# Shaping a minibinder against a UPF0122 protein

Let's begin with a tryptophan. It sits on a helix of our target, the UPF0122 protein GX407_00585 from a Bacillota bacterium, amid a largely greasy surface bordered by charged side chains. Against that surface we place an 81-residue minibinder.

Here is the target: MLEKVLRVVQLFDLYGDLLTERQKKFIRLYYEEDFSLGEIAIAFNISRQAVYDTLRRSETLLEEWEDKLGLLQRQQSWSKAMNQLSMLLERLQERVAGDQEALALIEEIKGLVGPFQDNRGKGGEKC

And here is the starting binder: SDEEKTQADKREFEYKFGRLERMIELMTRLVKHLLEQGKTGLAKELARALADVKKAKPDLVINFPIIMAINAIRTAKHAAQ

The two are predicted to dock like this:
């Protein structure tokens, strides 16, 4: 369940503009703001089934676009590589103590890594 | 404006691409340096990481025009409002 929620939010961040405005609003309320199907149904004066159908169609579209375009997969592969590099650089610093050239290079590389790590919350907070 | 957003996205791409190129350069120098110092094991670990980082260039190049196309759809929707 948590894994599915995270995936839908990540796909929505990338492909959400391809959805209709109603689809976008329902995804935000349900997956990002934790509204129930009933709460959304009341807010939009429609049935719970209509809300569910809209969400399911939206999720299907998001997955179909990712299947064709691969934006998230490439981004996750990149983020994983950068995280692994960060951990390696920390270990290298310990193993090259006294080597000024290696330490300087490691520090400069560490400074470059941050912008490439996948951070949806950029700056650490929602909006 | 939509034109300003497009230029900001292009600057972000160029910024990330340039940082990636610099990272590859520095990692290559560090691998060579570690080999010269006899730290072959550490050099091999870093060389594997370097290979993964090098794959990020084509990934970034592939993703950028797709992201720009999706953003253009958002712009068209706002203009129709």

Every structure and outcome we discuss is computed, so treat each effect on binding as a model's plausible guess that no measurement has checked.

Our tryptophan is the target's W78. The binder's first helix lies along target residues D99 to F116. Its second runs from the target's L92, past W78, to D17 and L18. A script picks the swaps, and we compare each design with the best so far, the current lead.

## K16L

Binder K16, on the first helix, rests against the target's F116, and we make it leucine. The modelled interface improves. Leucine touches the same ring, while a distant salt bridge from binder E45 to target R95 disappears. Presumably an aromatic neighbor prefers a purely hydrophobic side chain to one with a charged tip. This becomes the current lead.

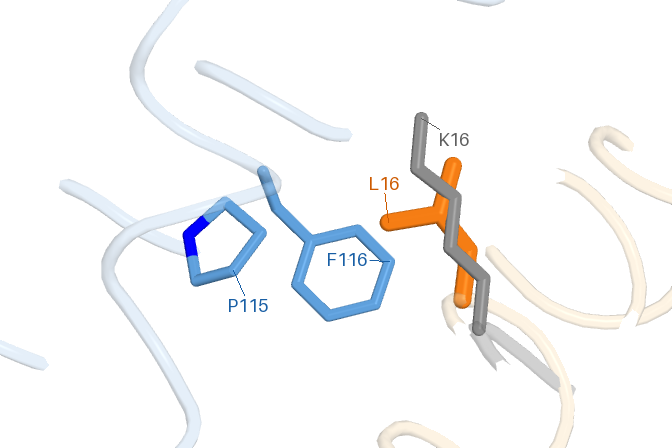
K16L beside target P115 and F116, with the old side chain gray, the new one orange and target residues blue. These views use one predicted model apiece and draw its polar contacts as dashes; some don't hold up in repeat predictions, and the text doesn't count them.

## L42Q and E45G

On the second helix, binder L42 lies against target L92 and R95, while E45 touches L88 and pairs with R91. We swap them for glutamine and glycine, and the pair is predicted to be neutral. Glutamine keeps L92, glycine only grazes L88, and the salt bridge goes. Binder L34 now reaches L92, which may compensate. We keep neither swap.

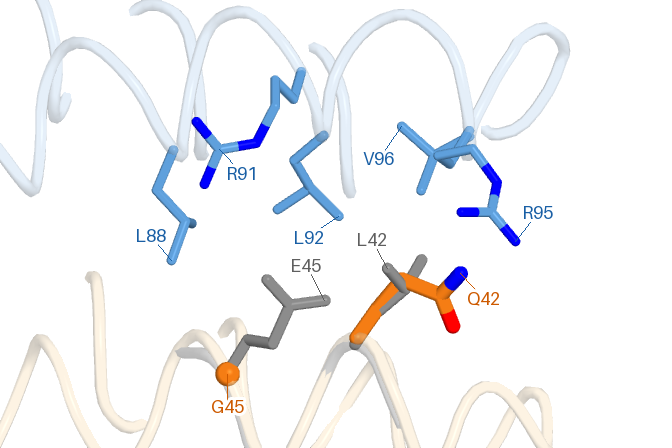
L42Q and E45G with target L88, R91, L92, R95 and V96.

## D59F

Now we come to the tryptophan. Binder D59 sits against target R74 and W78, and here it becomes phenylalanine. This design is predicted to bind more weakly. The new ring touches R74 but misses W78. Binder L60 and N63 lose W78 too, although L20 gains it, and binder R19 loses a hydrogen bond to the backbone of target L112. A hydrophobic ring here seems to unsettle the surrounding fit, so aspartate stays.

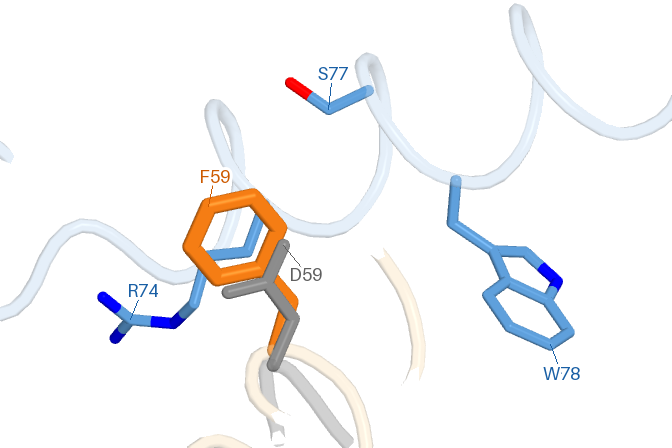
D59F with target R74, S77 and W78.

## A49R

Binder A49, midway along the second helix, only brushes target L85 and L88. What does arginine do? The calculation sees little difference. The longer side chain lies against Q84, L85 and L88, while binder A56 loses W78, so gain and loss may cancel. The current lead stands.

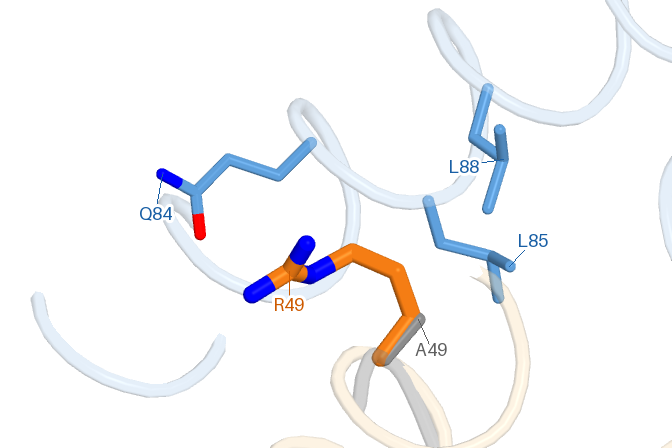
A49R with target Q84, L85 and L88.

## M23I and D59H

Binder M23 nestles among target M82, L112, V113 and F116, and D59 meets R74 and W78. We put in isoleucine and histidine. Together they are predicted to be harmless. Both retain their partners, though binder N63 no longer rests on R74. Isoleucine probably preserves the hydrophobic fit, and histidine keeps position 59 polar. Neither is carried forward.

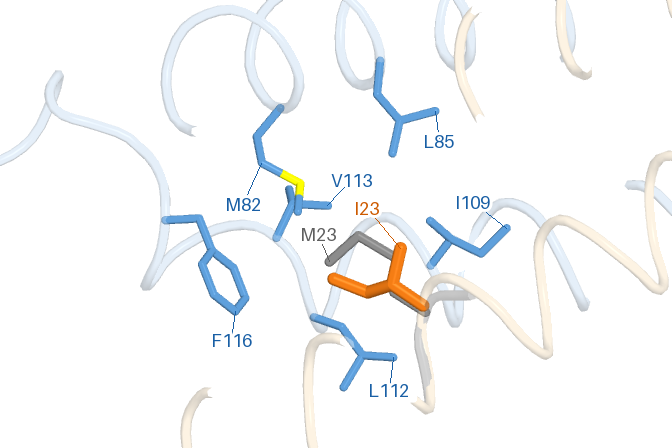
M23I with target M82, L85, I109, L112, V113 and F116.

## K44R

Binder K44, on the second helix, has no lasting contact with the target. With arginine there, the modelled interface is essentially unchanged. Arginine finds no partner either, and the charge is the same, which likely explains the indifference. We keep lysine.

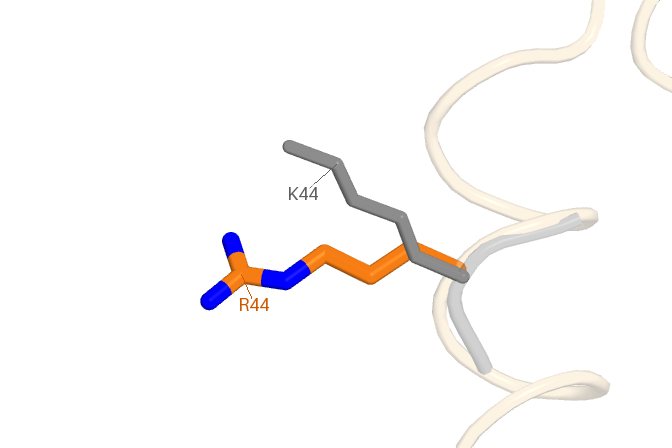
K44R, with no target residue close enough to draw.

## A69G

Further along that helix, binder A69 also lacks a steady partner, and we trim it to glycine. The swap is predicted to be neutral. Glycine makes no contact, and although it generally loosens helices, no such cost shows here. Alanine remains.

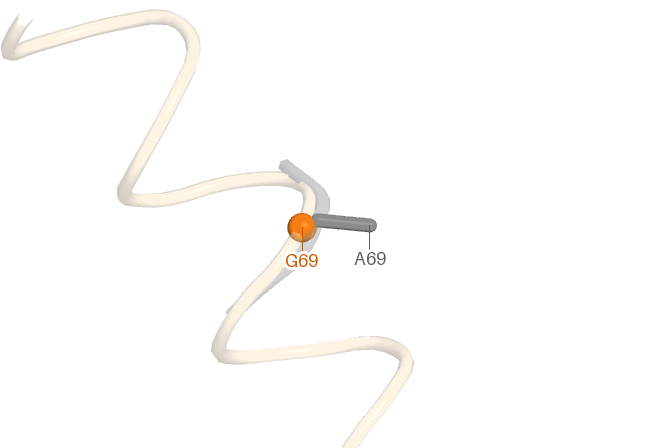
A69G, with no target residue near enough to be shown.

## A49R and P58K

Arginine again replaces binder A49, which skims target L85 and L88. This time binder P58, which has no steady target contact, also becomes lysine. The combination is favored by the calculation. R49 lies against Q84 and L85, binder D52 gains target A81, and K58 stays clear of the target.

Remember that A49R alone made little difference. That points to P58K or to the two acting together. Proline cannot donate a helix's backbone hydrogen bond, so removing it may let the second helix settle better. Both swaps join K16L in the current lead.

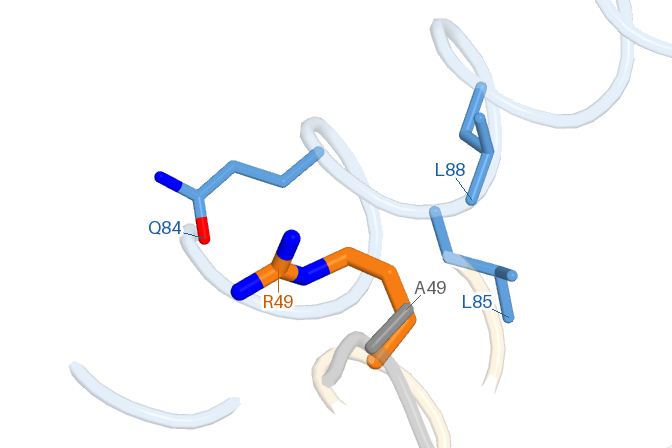
A49R shown with target Q84, L85 and L88.

## D59I

We return to binder D59, against target R74 and W78, and try isoleucine. The modelled interface deteriorates sharply. Isoleucine touches both residues, but binder N63 loses W78 and its hydrogen bond to the backbone of target L71. As with phenylalanine, a hydrophobic side chain appears to disturb its neighbors, and branching close to the backbone may make matters worse. We drop it.

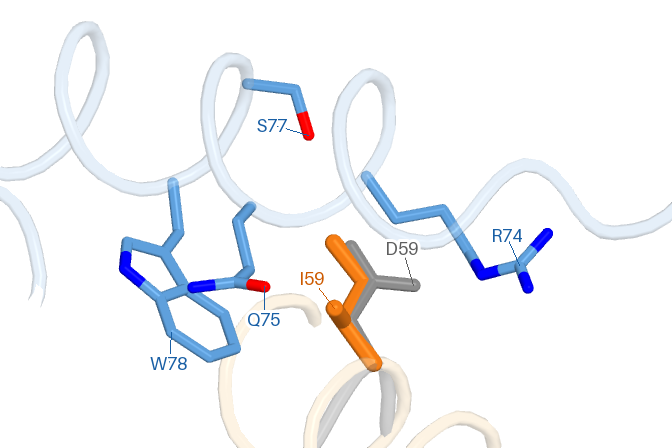
D59I with target R74, Q75, S77 and W78.

## E45R

Binder E45 touches target L88 and forms a salt bridge with R91. Arginine reverses its charge, and this is predicted to be harmless. R45 still lies on L88, now with its positive charge close to R91. Perhaps the bridge contributes little because water screens charges at the surface. Glutamate stays.

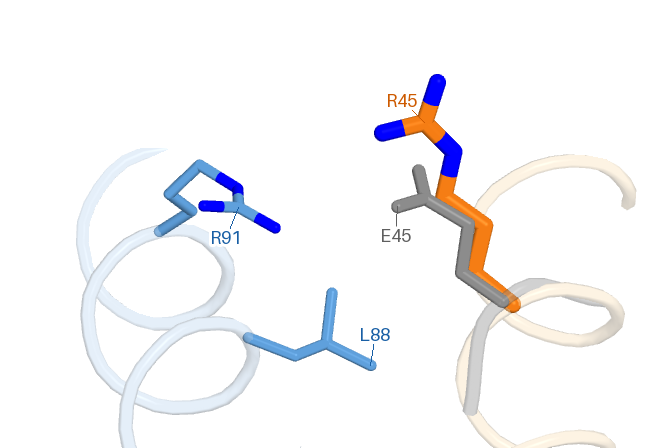
E45R with target L88 and R91.

## D59S

Next, binder D59 becomes serine, a smaller neighbor for target R74 and W78. The design is neither favored nor disfavored. Serine touches both, which suggests that this position can do without a negative charge if it stays polar. The current lead holds.

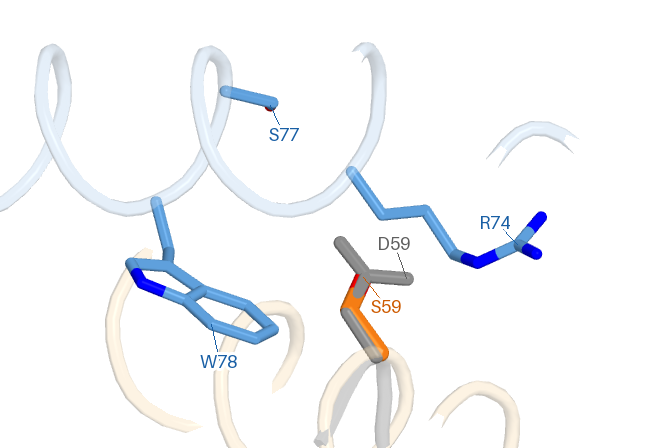
D59S with target R74, S77 and W78.

## L20M

Back on the first helix, binder L20 leans on target F116, and we swap in methionine. Predicted binding stays about the same. Methionine keeps F116 and also reaches M82. One hydrophobic side chain apparently stands in for another, with no evident reward for the added reach. We retain leucine.

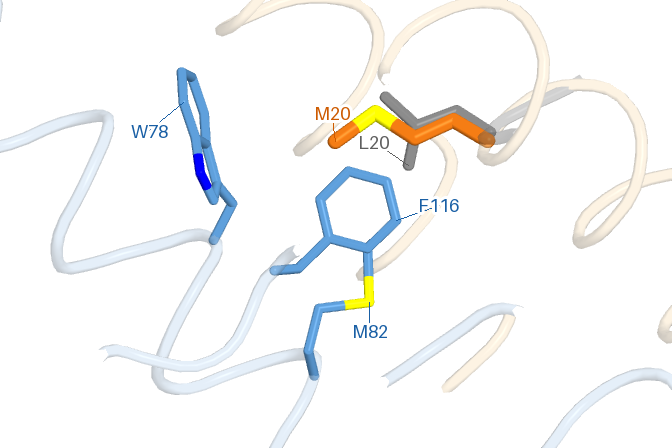
L20M with target W78, M82 and F116.

## R29E and K77R

Binder R29 rests on target L105. Near the end of the second helix, binder K77 hydrogen-bonds to the backbone of target D17 and L19. We make them glutamate and arginine, and the result is predicted to be neutral. E29 still touches L105, presumably through its carbon stem. R77 keeps the backbone bonds and adds both a bond and side-chain contact to L18, so it likely does much the same job as lysine. Neither is kept.

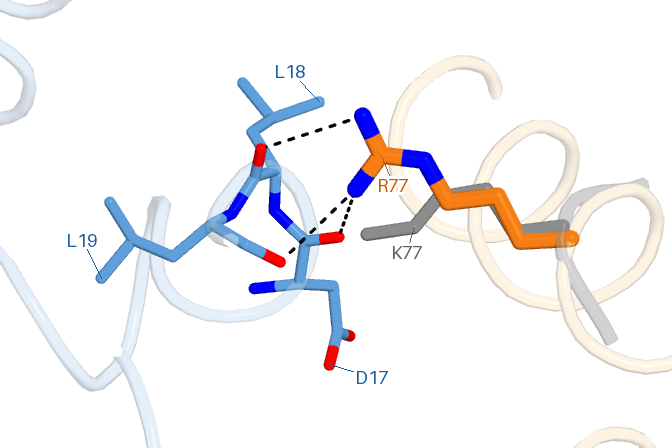
K77R with target D17, L18 and L19.

## R22N

Binder R22 forms a salt bridge with target E108 and lies against L112. When we shorten it to asparagine, the modelled interface holds about level. The bridge is gone and L112 is scarcely within reach, so this ion pair also looks dispensable. Arginine remains in the current lead.

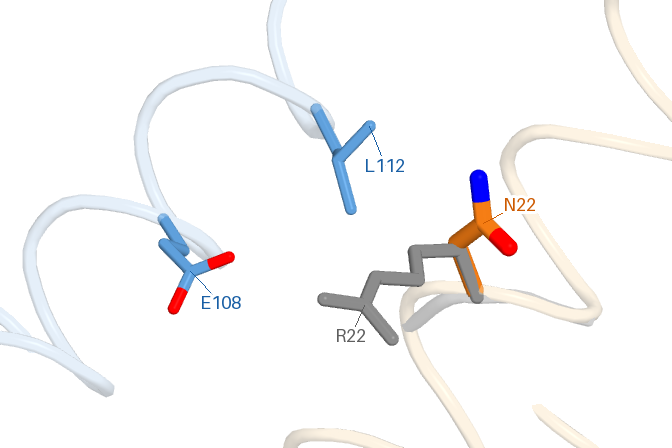
R22N with target E108 and L112.

## D59E

Here binder D59, beside target R74 and W78, grows by one carbon to glutamate. The swap is predicted to be harmless. Glutamate keeps both contacts and adds a hydrogen bond to target S77, without apparent benefit. That fits a position that accepts polar side chains of several sizes. We stay with aspartate.

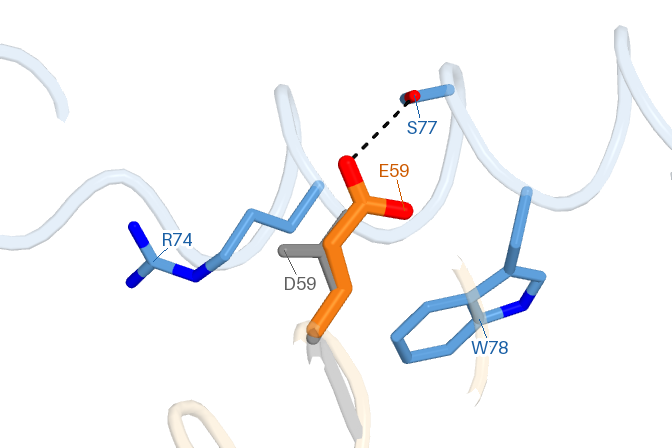
D59E with target R74, S77 and W78.

## E45F and I62A

Binder E45, which meets target L88 and R91, becomes phenylalanine. Binder I62, which lies on target R74, becomes alanine. The calculation is indifferent to the pair. Phenylalanine keeps L88 without the salt bridge, and alanine still touches R74. Both positions seem permissive, though opposing effects could be hidden. We carry neither forward.

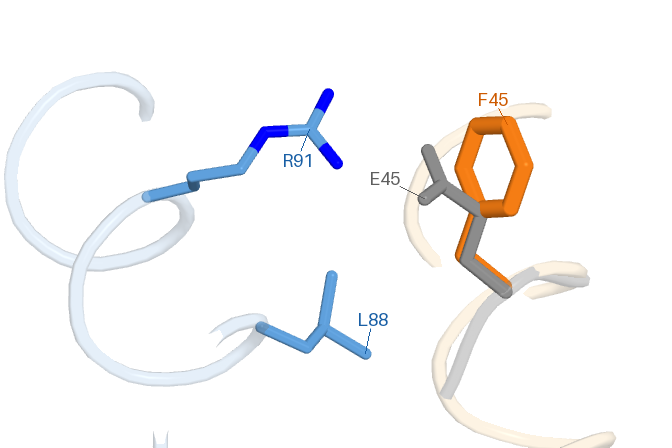
E45F with target L88 and R91.

## L20Q

Binder L20, in contact with target F116, now becomes glutamine. This swap is predicted to be deleterious. Glutamine touches W78 instead of F116. Binder L16 also loses F116, and binder Y15 and R19 lose target P115. Since methionine was tolerated, polarity is the likely problem: an amide suits this greasy cluster poorly, and the surrounding contacts loosen. Leucine stays.

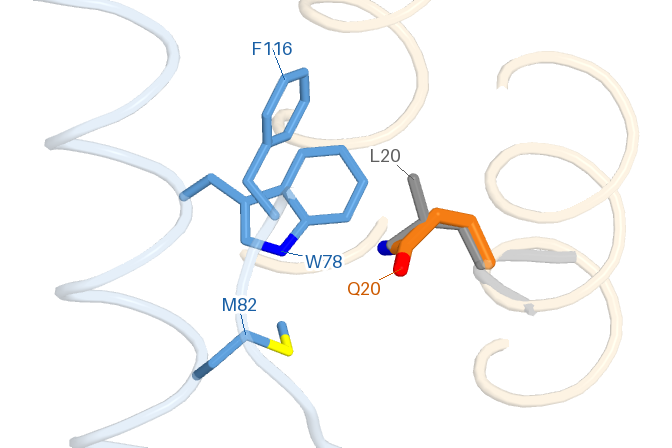
L20Q with target W78, M82 and F116.

## R29K

Binder R29, against target L105, becomes lysine. We see no real change in the modelled interface. Lysine touches the same leucine, as glutamate did, suggesting that the carbon stem serves here whatever the tip. The current lead is unchanged.

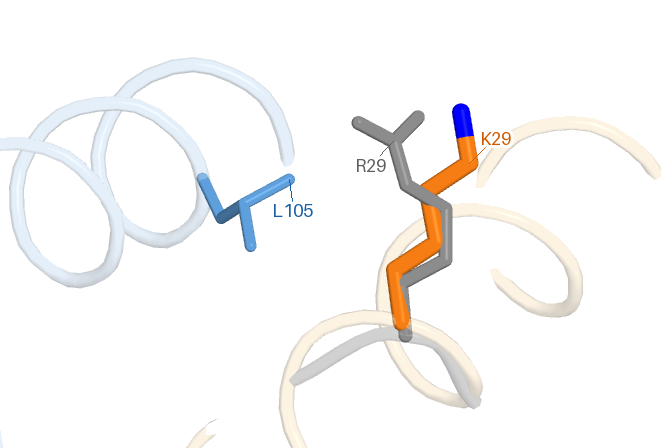
R29K with target L105.

## R19G and K55E

Binder R19 hydrogen-bonds to the backbone of target G111 and L112, and lies across L112, P115 and F116. Binder K55 just brushes target S77. We swap them for glycine and glutamate, and together they are predicted to be neutral. Glycine retains only a faint touch on L112, and E55 has no steady partner. The contacts don't explain why so much can be lost at so little cost. Neither swap is adopted.

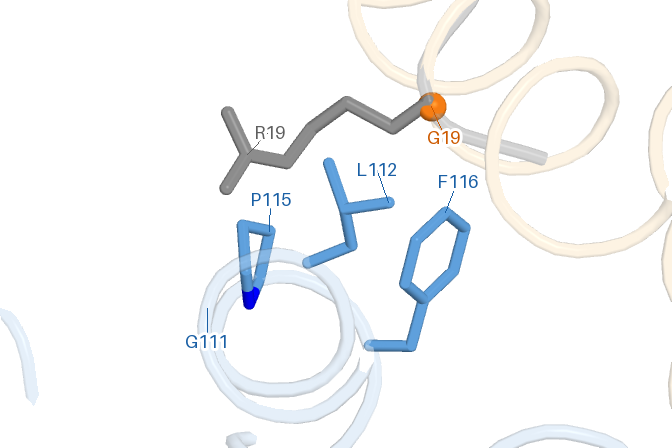
R19G with target G111, L112, P115 and F116.

## The resulting binder

The best design overall carries K16L, A49R and P58K. The calculation favors it over the start by a wide margin and is confident about its interface.

Here is its sequence: SDEEKTQADKREFEYLFGRLERMIELMTRLVKHLLEQGKTGLAKELARRLADVKKAKKDLVINFPIIMAINAIRTAKHAAQ

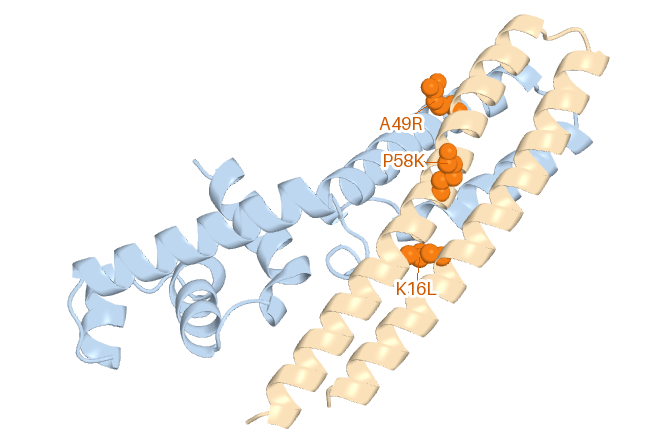
The whole final complex, with the target pale blue, the binder pale orange and the side chains that differ from the start as orange spheres.

## What this target wants

The predictions favor hydrophobic cover for the target's F116: leucine at binder position 16, and leucine or methionine at 20, where polar glutamine is disfavored. Binder M23, L26, M27 and L30 continue that greasy stripe over target M82, L85, L105, I109 and L112. On the second helix, binder I66, I67, I70 and I73 cover target Y15, L18, L69 and L71. Of these stripe positions only 23 is varied, so their roles are read mainly from the structure.

Beside the target's W78 and R74, the predictions favor a polar residue at binder position 59. Aspartate, serine and glutamate all serve, as does histidine alongside M23I. Avoid phenylalanine and especially isoleucine there, and preserve the contacts of binder N63 with target W78 and the L71 backbone. Arginine at binder position 49 is favored when lysine also replaces the proline at 58.

The salt bridges from binder positions 22 and 45 appear optional, and extra contacts alone promise little. So our tryptophan leaves us with a useful lesson: in these models, an aromatic target residue does not call for a hydrophobic partner on every side.